# Fitting a nanobody to a leucine-rich repeat protein from Blautia

The target is a leucine-rich repeat domain-containing protein from Blautia, possibly represented here by a single domain.

Target sequence: MTAIQDKAFYRNEDIVNVTIGNNVVNVGKYAFYQCSGLETVKFGKRVAIINTCAFTQCPNLENVTLPSSIRKIGAKAFYQCTSIKIFKINGSALEYVGKKGLAINKTVTLRLPKKPYSSYRKLIKASSVYVKTKFVKF

The site lies across a set of loops rich in lysine and tyrosine. The binder is a 116-residue nanobody that initially has no reliable placement on the target.

Starting sequence: QVQLVESGGGLVQPGGRLRLSCAASGFTSSIIDMQWYRQSPGTERELVAAIMLDIPLTDYGDSVKGRFTISRDNAKTTVYLEMNSLKPEDTATYYCSAEYDFKEYWGRGTQVTVSS

Structure prediction before any mutation:
């Protein structure tokens, strides 16, 4: 399986812990939209696209780490995930963040790698984030 | 050819109202979201309102909540911004934008001036 289909878990209230397999490249549009019970997501090493609204309004989703393969984050992909405190992005391949894709919540810390830090911060700010979003190197 | 065309701007007195329209054309598949931004000279563009075209999700900038309403037509080709209780600080160029196939598209803008 190289993709999680569009709307695969759309408004699913029952899933709590998700492991996205190492062969998955694309997480589809709205795949986990309003997954109210979702607490953890582990991304496989090949995930490159997290599409539009894939994790919009997942209120219990906790800290997220994106794999080094990440290239594109769609519009509102992690919009209003109110329980995330730390959002970490690995690798240097990120080239696109859609509008409000990382407008996660008012208190989140985005942890960005040292080498691409300036370019990543510029991409993310251009997509619009909450004013108090913190950016930290790692 | 992909186009976003804004209309409905103009001069209005404080406390007045305007309705902006953004018509989308040239897209070969569904547009997922559309937004209104505004910009005054010497400032950065700021989000005014956003709407998802295939789910019931809207968002507003803090300074316009309760005064502005974003909506769309049933054909999902036109997005509206209903602006009520207009203030001088709402004076700006208003831009429509859309995400389509991991690219951003922008209209040319329409001017809104709120003045006595």
């Amino acid at each position: 399986m190289t993709a999680i289909q569009d709307k695969a878990f759309y408004r699913n209230e029952d899933i709590v812990n998700v492991t996205i397999g190492n062969n998955v490249v694309n997480v589809g549009k709205y795949a986990f939209y309003q997954c109210s019970g979702l607490e953890t997501v582990k991304f496989g090493k090949r995930v490159a696209i997290i599409n539009t609204c894939a994790f919009t309004q997942c209120p219990n989703l906790e800290n997220v780490t994106l794999p080094s393969s990440i290239r594109k984050i769609g519009a509102k992909a992690f919009y209003q995930c109110t329980s995330i405190k730390i959002f970490k992005i690995n690798g240097s391949a990120l080239e696109y963040v859609g509008k409000k894709g990382l407008a996660i919540n008012k208190t989140v810390t985005l942890r960005l790698p040292k080498k691409p830090y300036s370019s990543y911060r510029k991409l993310i700010k251009a997509s619009s984030v909450y004013v108090k979003t913190k950016f930290v190197k790692f | 050819q992909v186009q976003l065309v804004e209309s409905g701007g103009g001069l209005v007195q404080p406390g007045g109202r305007l309705r902006l329209s953004c018509a989308a054309s040239g897209f070969t598949s569904s547009i997922i979201d559309m937004q209104w931004y505004r910009q005054s000279p010497g400032t950065e563009r700021e989000l005014v309102a956003a709407i998802m075209l295939d789910i019931p999700l809207t968002d507003y900038g803090d300074s316009v909540k309760g005064r502005f309403t974003i909506s769309r037509d049933n054909a999902k080709t036109t997005v509206y911004l209903e602006m009520n209780s207009l203030k001088p600080e709402d004076t700006a160029t208003y831009y429509c934008s859309a995400e389509y196939d991991f690219k951003e598209y922008w209209g040319r803008g329409t001017q809104v001036t709120v003045s006595s």

All structures and effects on binding described here are computed rather than measured. Residues are numbered sequentially along each chain, not by an antibody convention, and every edit is made in the binder.

## 1. Mutant I32D

Checked in silico, I32D looks like a large upgrade on the starting design. The binder now takes a defined position, with this CDR1 aspartate forming a salt bridge to target K29 and both hydrogen bonding to and resting against target T52. Isoleucine can make neither polar interaction, which plausibly explains the gain. This mutant becomes the current lead.

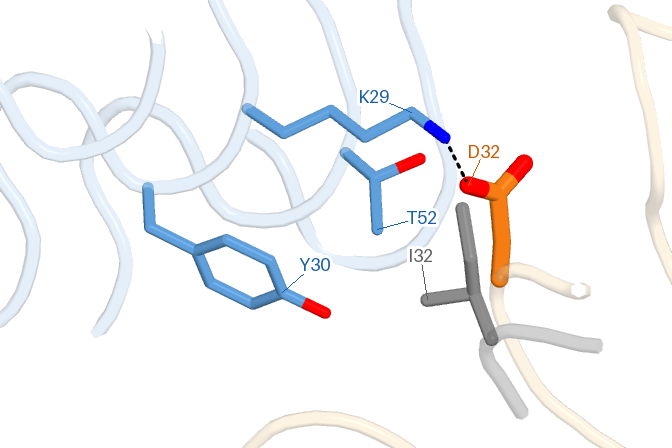
I32D beside target K29, Y30 and T52, with the old side chain gray, the new one orange and target residues blue. In every panel, a dashed line is a polar contact in that particular model; the text goes by what most predictions agree on, which may be fewer bonds.

## 2. Mutant M52I

One would expect M52I to bind more tightly than the current lead. In CDR2, methionine lies against target C53 and K76; isoleucine keeps both contacts and adds target Y30. Its compact, branched shape may fit better. Elsewhere, binder D59 settles against target K100, while binder D32 loses its hydrogen bond to target T52. The edit is kept.

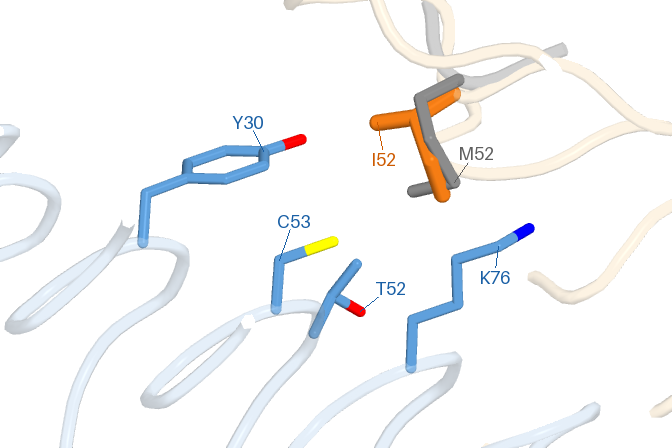
M52I with target Y30, T52, C53 and K76.

## 3. Mutant L57N, F102L

Together, L57N and F102L greatly weaken the predicted interaction. In the current lead, L57 of CDR2 leans on target K76, and F102 of CDR3 spans target I49, N51, K72 and Y96. The mutant cannot be placed reliably. Both edits remove nonpolar surface, but neither can be blamed alone, and both are dropped.

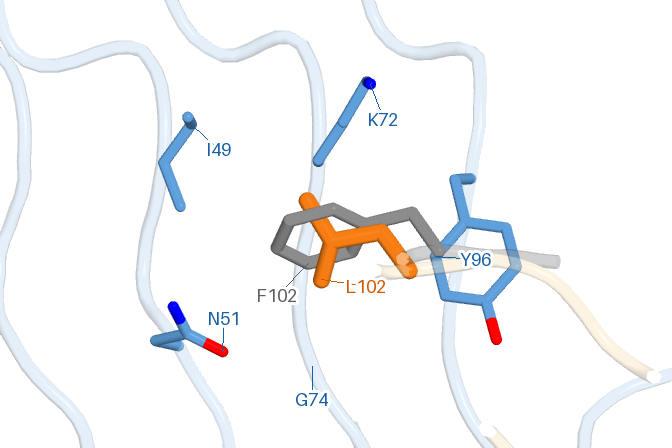
F102L, overlaid on the earlier design's pose, with target I49, N51, K72 and Y96.

## 4. Mutant L57F

Think of L57F as a major downgrade to predicted binding. Leucine's contact with target K76 gives way to a complex with no dependable arrangement. Since phenylalanine is also hydrophobic, size or shape probably matters here. Leucine stays.

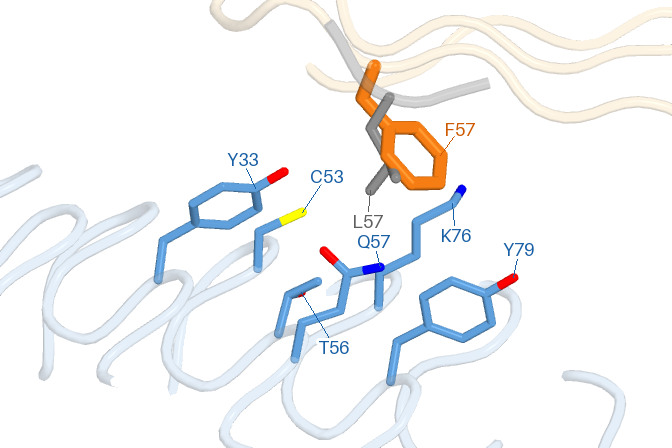
L57F among target Y33, C53, K76 and Y79.

## 5. Mutant I52F

Given I52F, the binder is predicted to bind far worse. Isoleucine nestles against target Y30, C53 and K76, whereas phenylalanine leaves the binding mode unresolved. A broad, rigid ring may be hard to accommodate among these neighbours. The current lead stands.

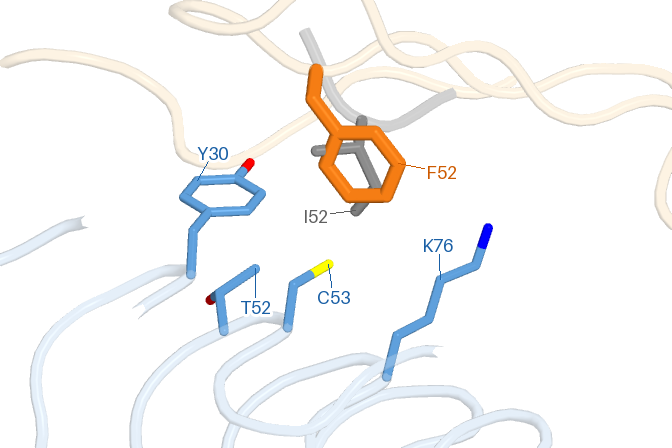
I52F with target Y30, T52, C53 and K76.

## 6. Mutant K103I

Bearing K103I, the binder is expected to bind less strongly. Either side chain at this CDR3 position only grazes target Y96, so the direct contacts do not explain the decline. Binder E99 loses its packing against target G98, which may reflect a shift in the loop. The edit is discarded.

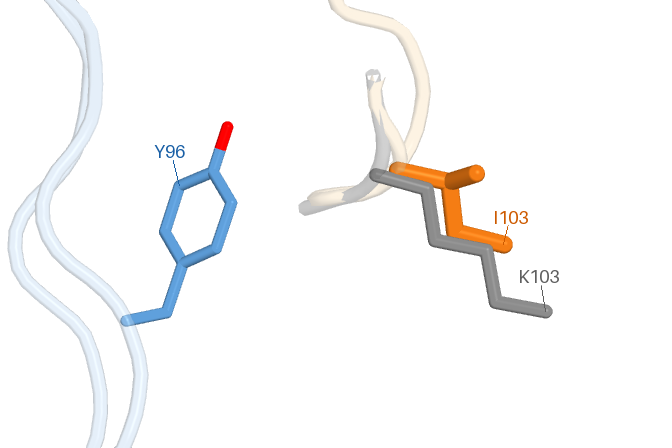
K103I near target Y96.

## 7. Mutant E99F

In silico, E99F looks like a severe downgrade. This CDR3 glutamate lies along target G98 and K99, hydrogen bonding to target Y96 and to the backbone of target K99. Phenylalanine cannot replace those bonds, a likely reason why no credible complex emerges. Glutamate is retained.

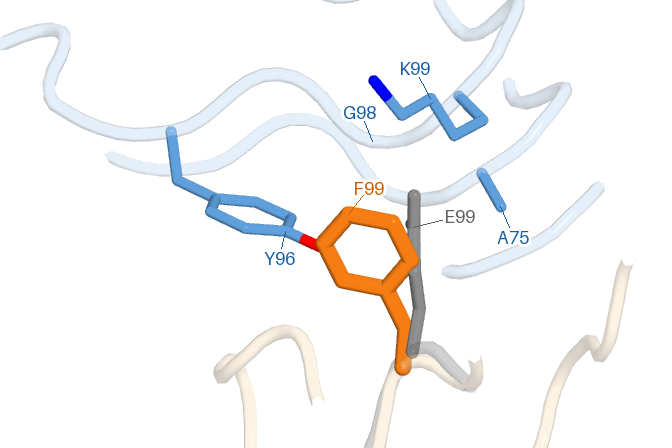
E99F, overlaid on the earlier design's pose, with target Y96, G98 and K99.

## 8. Mutant D59S

One would expect D59S to bind much more weakly than the current lead. In CDR2, D59 sits against target K100 and forms a salt bridge with it. With neutral serine, the binder's position becomes uncertain, suggesting that the charge pair is an anchor. Aspartate stays.

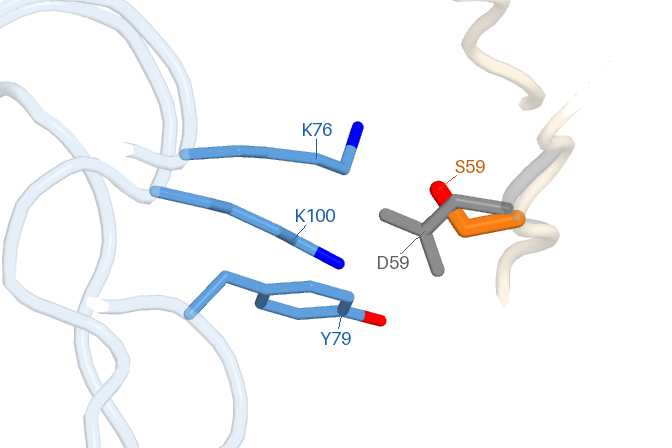
D59S, overlaid on the earlier design's pose, with target K76, Y79 and K100.

## 9. Mutant I55F

The thing to know about I55F is that it sharply weakens the modelled interaction. This CDR2 isoleucine meets target Y10, Y30 and Y33. Aromatic rings can pair favourably, but only with suitable room and orientation, and the mutant finds no convincing placement. The edit is dropped.

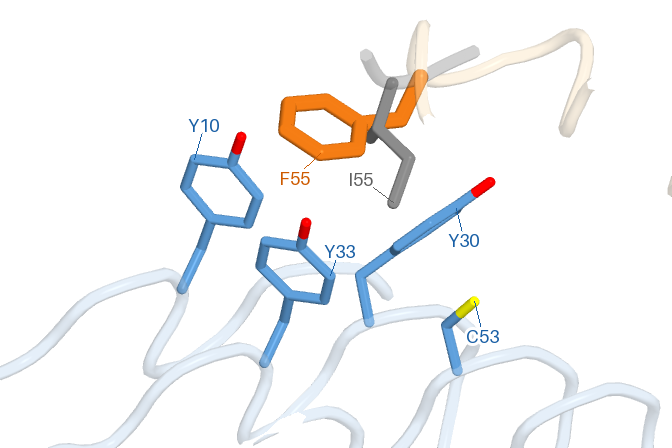
I55F among target Y10, Y30, Y33 and C53.

## 10. Mutant D33S, Y100H

Think of D33S with Y100H as an upgrade to predicted binding. In CDR1, D33 presses on target A75, which serine merely brushes. At binder position 100 in CDR3, neither residue holds a steady target contact.

The new contacts arise elsewhere. Binder Q35 packs against target K99, framework Y37 hydrogen bonds to the same lysine, and binder I52 reaches target T52, although binder I55 parts from target Y10. The interface appears to resettle, but the effects of the two edits cannot be separated. Both enter the current lead.

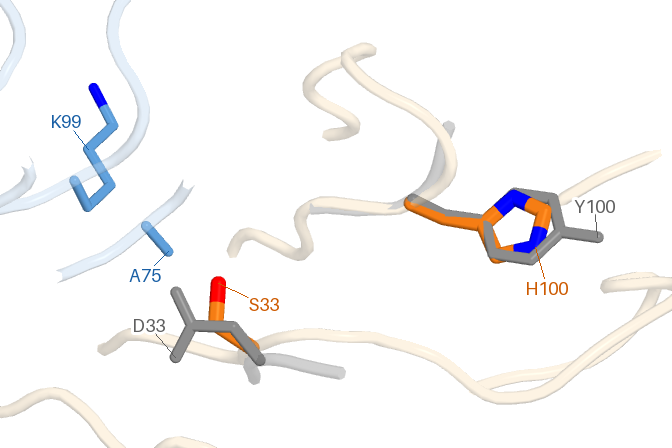
D33S and Y100H with target A75 and K99.

## 11. Mutant I55F in the new background

If the updated lead is given I55F, it is predicted to bind far worse. Isoleucine now contacts target Y30 and Y33, and phenylalanine again yields no trustworthy complex. The same result in both backgrounds suggests a poor local fit for the ring. Isoleucine remains.

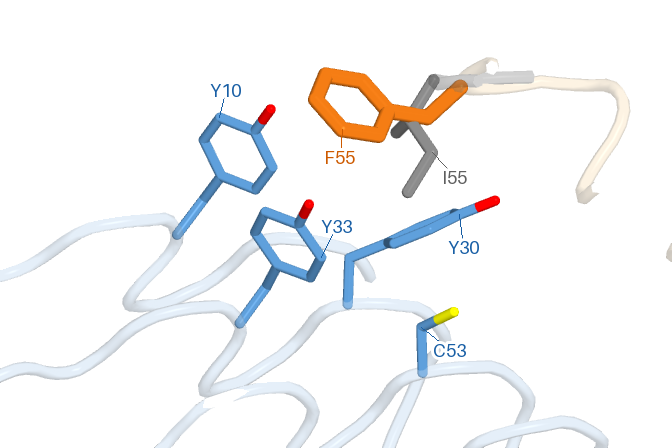
I55F with target Y10, Y30, Y33 and C53.

## 12. Mutant E104R

Bearing E104R, the binder is computed to bind much less strongly. The CDR3 glutamate forms a salt bridge with target K99, while arginine puts a positive charge beside that lysine. Exchanging attraction for repulsion is the likely cause. Binder D59 also loses its packing against target K100. The edit is rejected.

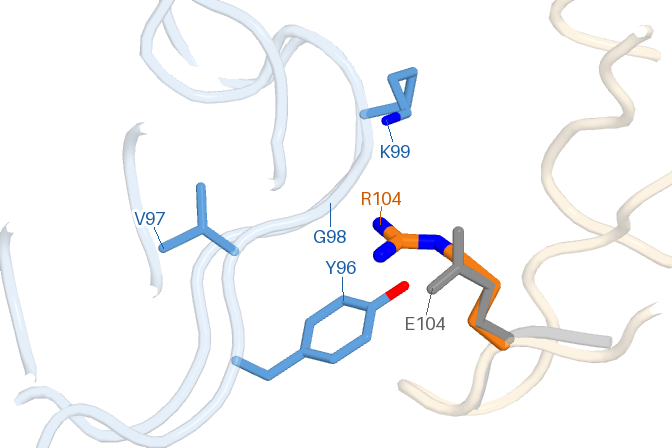
E104R near target Y96, G98 and K99.

## 13. Mutant I52W, E99D

Checked in silico, I52W with E99D looks like a large downgrade. Binder I52 normally fits among target Y30, T52, C53 and K76, while binder E99 hydrogen bonds to target Y96 and the K99 backbone. The mutant has no well-defined binding mode. Tryptophan may be too bulky, aspartate too short, or both. Neither is kept.

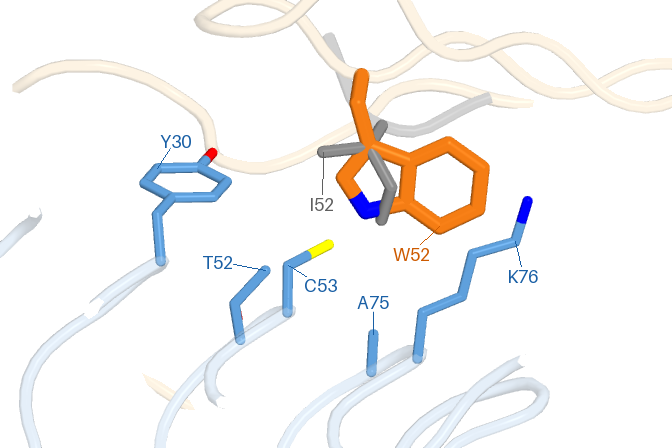
I52W with target Y30, T52, C53, A75 and K76.

## 14. Mutant A50N

One would expect A50N to bind more tightly than the current lead. In CDR2, alanine only skims target K76; asparagine also comes lightly against target K99 and K100. A polar amide may suit these lysines, although such faint contacts explain little. Binder D32 also regains its hydrogen bond to target T52. The edit is carried forward.

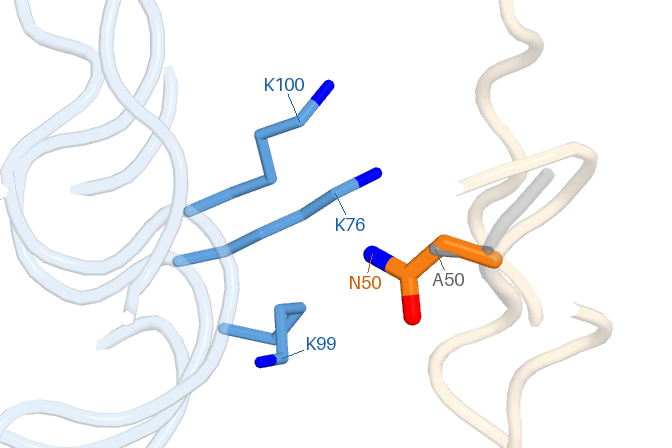
A50N among target K76, K99 and K100.

## 15. Mutant D32G

D32G greatly weakens the predicted interaction. Glycine removes the side chain that pairs with target K29 and hydrogen bonds to target T52, and the binder loses its defined position. Isoleucine here also gave no reliable placement, which points to the carboxylate as the useful feature. Aspartate is retained.

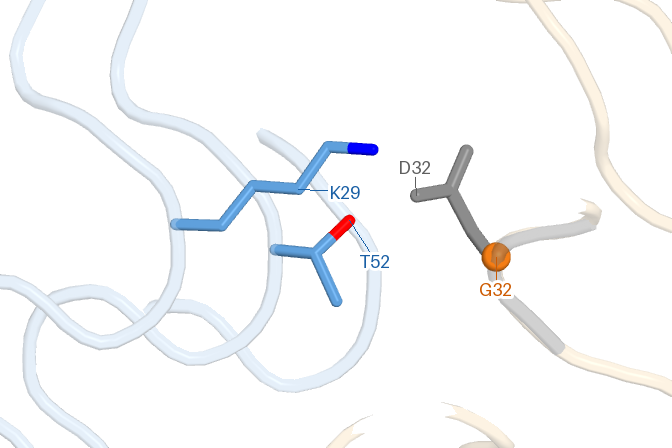
D32G, overlaid on the earlier design's pose, with target K29 and T52.

## 16. Mutant I52Y

Think of I52Y as a steep downgrade to modelled binding. Tyrosine keeps isoleucine's contacts with target T52, C53 and K76 but loses target Y30 and A75.

The changes spread. Binder D32 trades its hydrogen bond to target T52 for packing against target K29, and binder Q35 and L57 lose their packing against target K99 and Y79, respectively. A new backbone hydrogen bond between binder D54 and target K7, and renewed contact between binder I55 and target Y10, do not compensate. As with phenylalanine, the ring seems to disturb the fit. The edit is dropped.

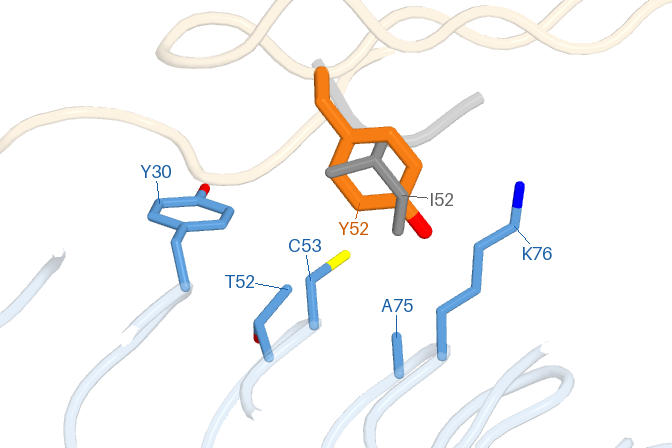
I52Y with target Y30, T52, C53, A75 and K76.

## What this target wants from a binder

The best design is mutant 14, which carries I32D, D33S, A50N, M52I and Y100H. It is predicted to bind far better than the starting nanobody, and its interface is modelled with confidence.

Final sequence: QVQLVESGGGLVQPGGRLRLSCAASGFTSSIDSMQWYRQSPGTERELVANIILDIPLTDYGDSVKGRFTISRDNAKTTVYLEMNSLKPEDTATYYCSAEHDFKEYWGRGTQVTVSS

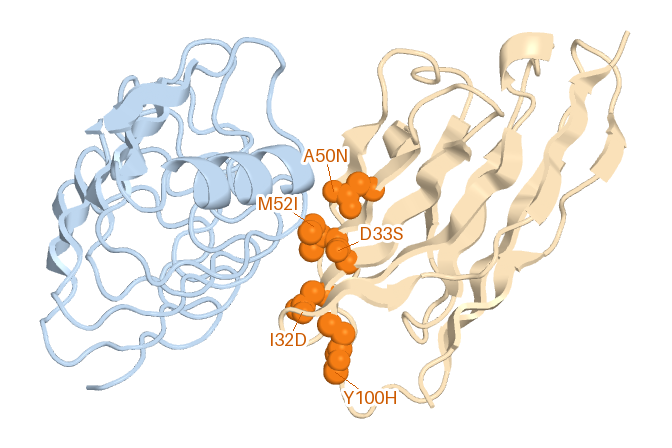
The final complex, with the target pale blue, the binder pale orange and side chains that differ from the start as orange spheres.

The predictions favour acidic side chains opposite the target's lysines. Binder D32 pairs with target K29, binder D59 with target K76 and K100, and binder E104 with target K99. Binder D54 also pairs with target K7, though no edit tests its importance. Around target K99, the models favour hydrogen bonding and close packing from binder E99, supported by binder Q35 and Y37. They also prefer asparagine at binder position 50, and binder S33 and H100 taken together.

For nonpolar contact, the predictions favour branched aliphatic residues in CDR2: I52 against the target patch around C53, I55 against target Y30 and Y33, and L57 against target K76 and Y79. Binder F102 covers target I49, K72 and Y96, but is never tested alone.

The changes to avoid, by the same predictions, are aromatic rings at binder positions 52, 55, 57 and 99, removal or reversal of the tested salt-bridging charges, and isoleucine in place of binder K103.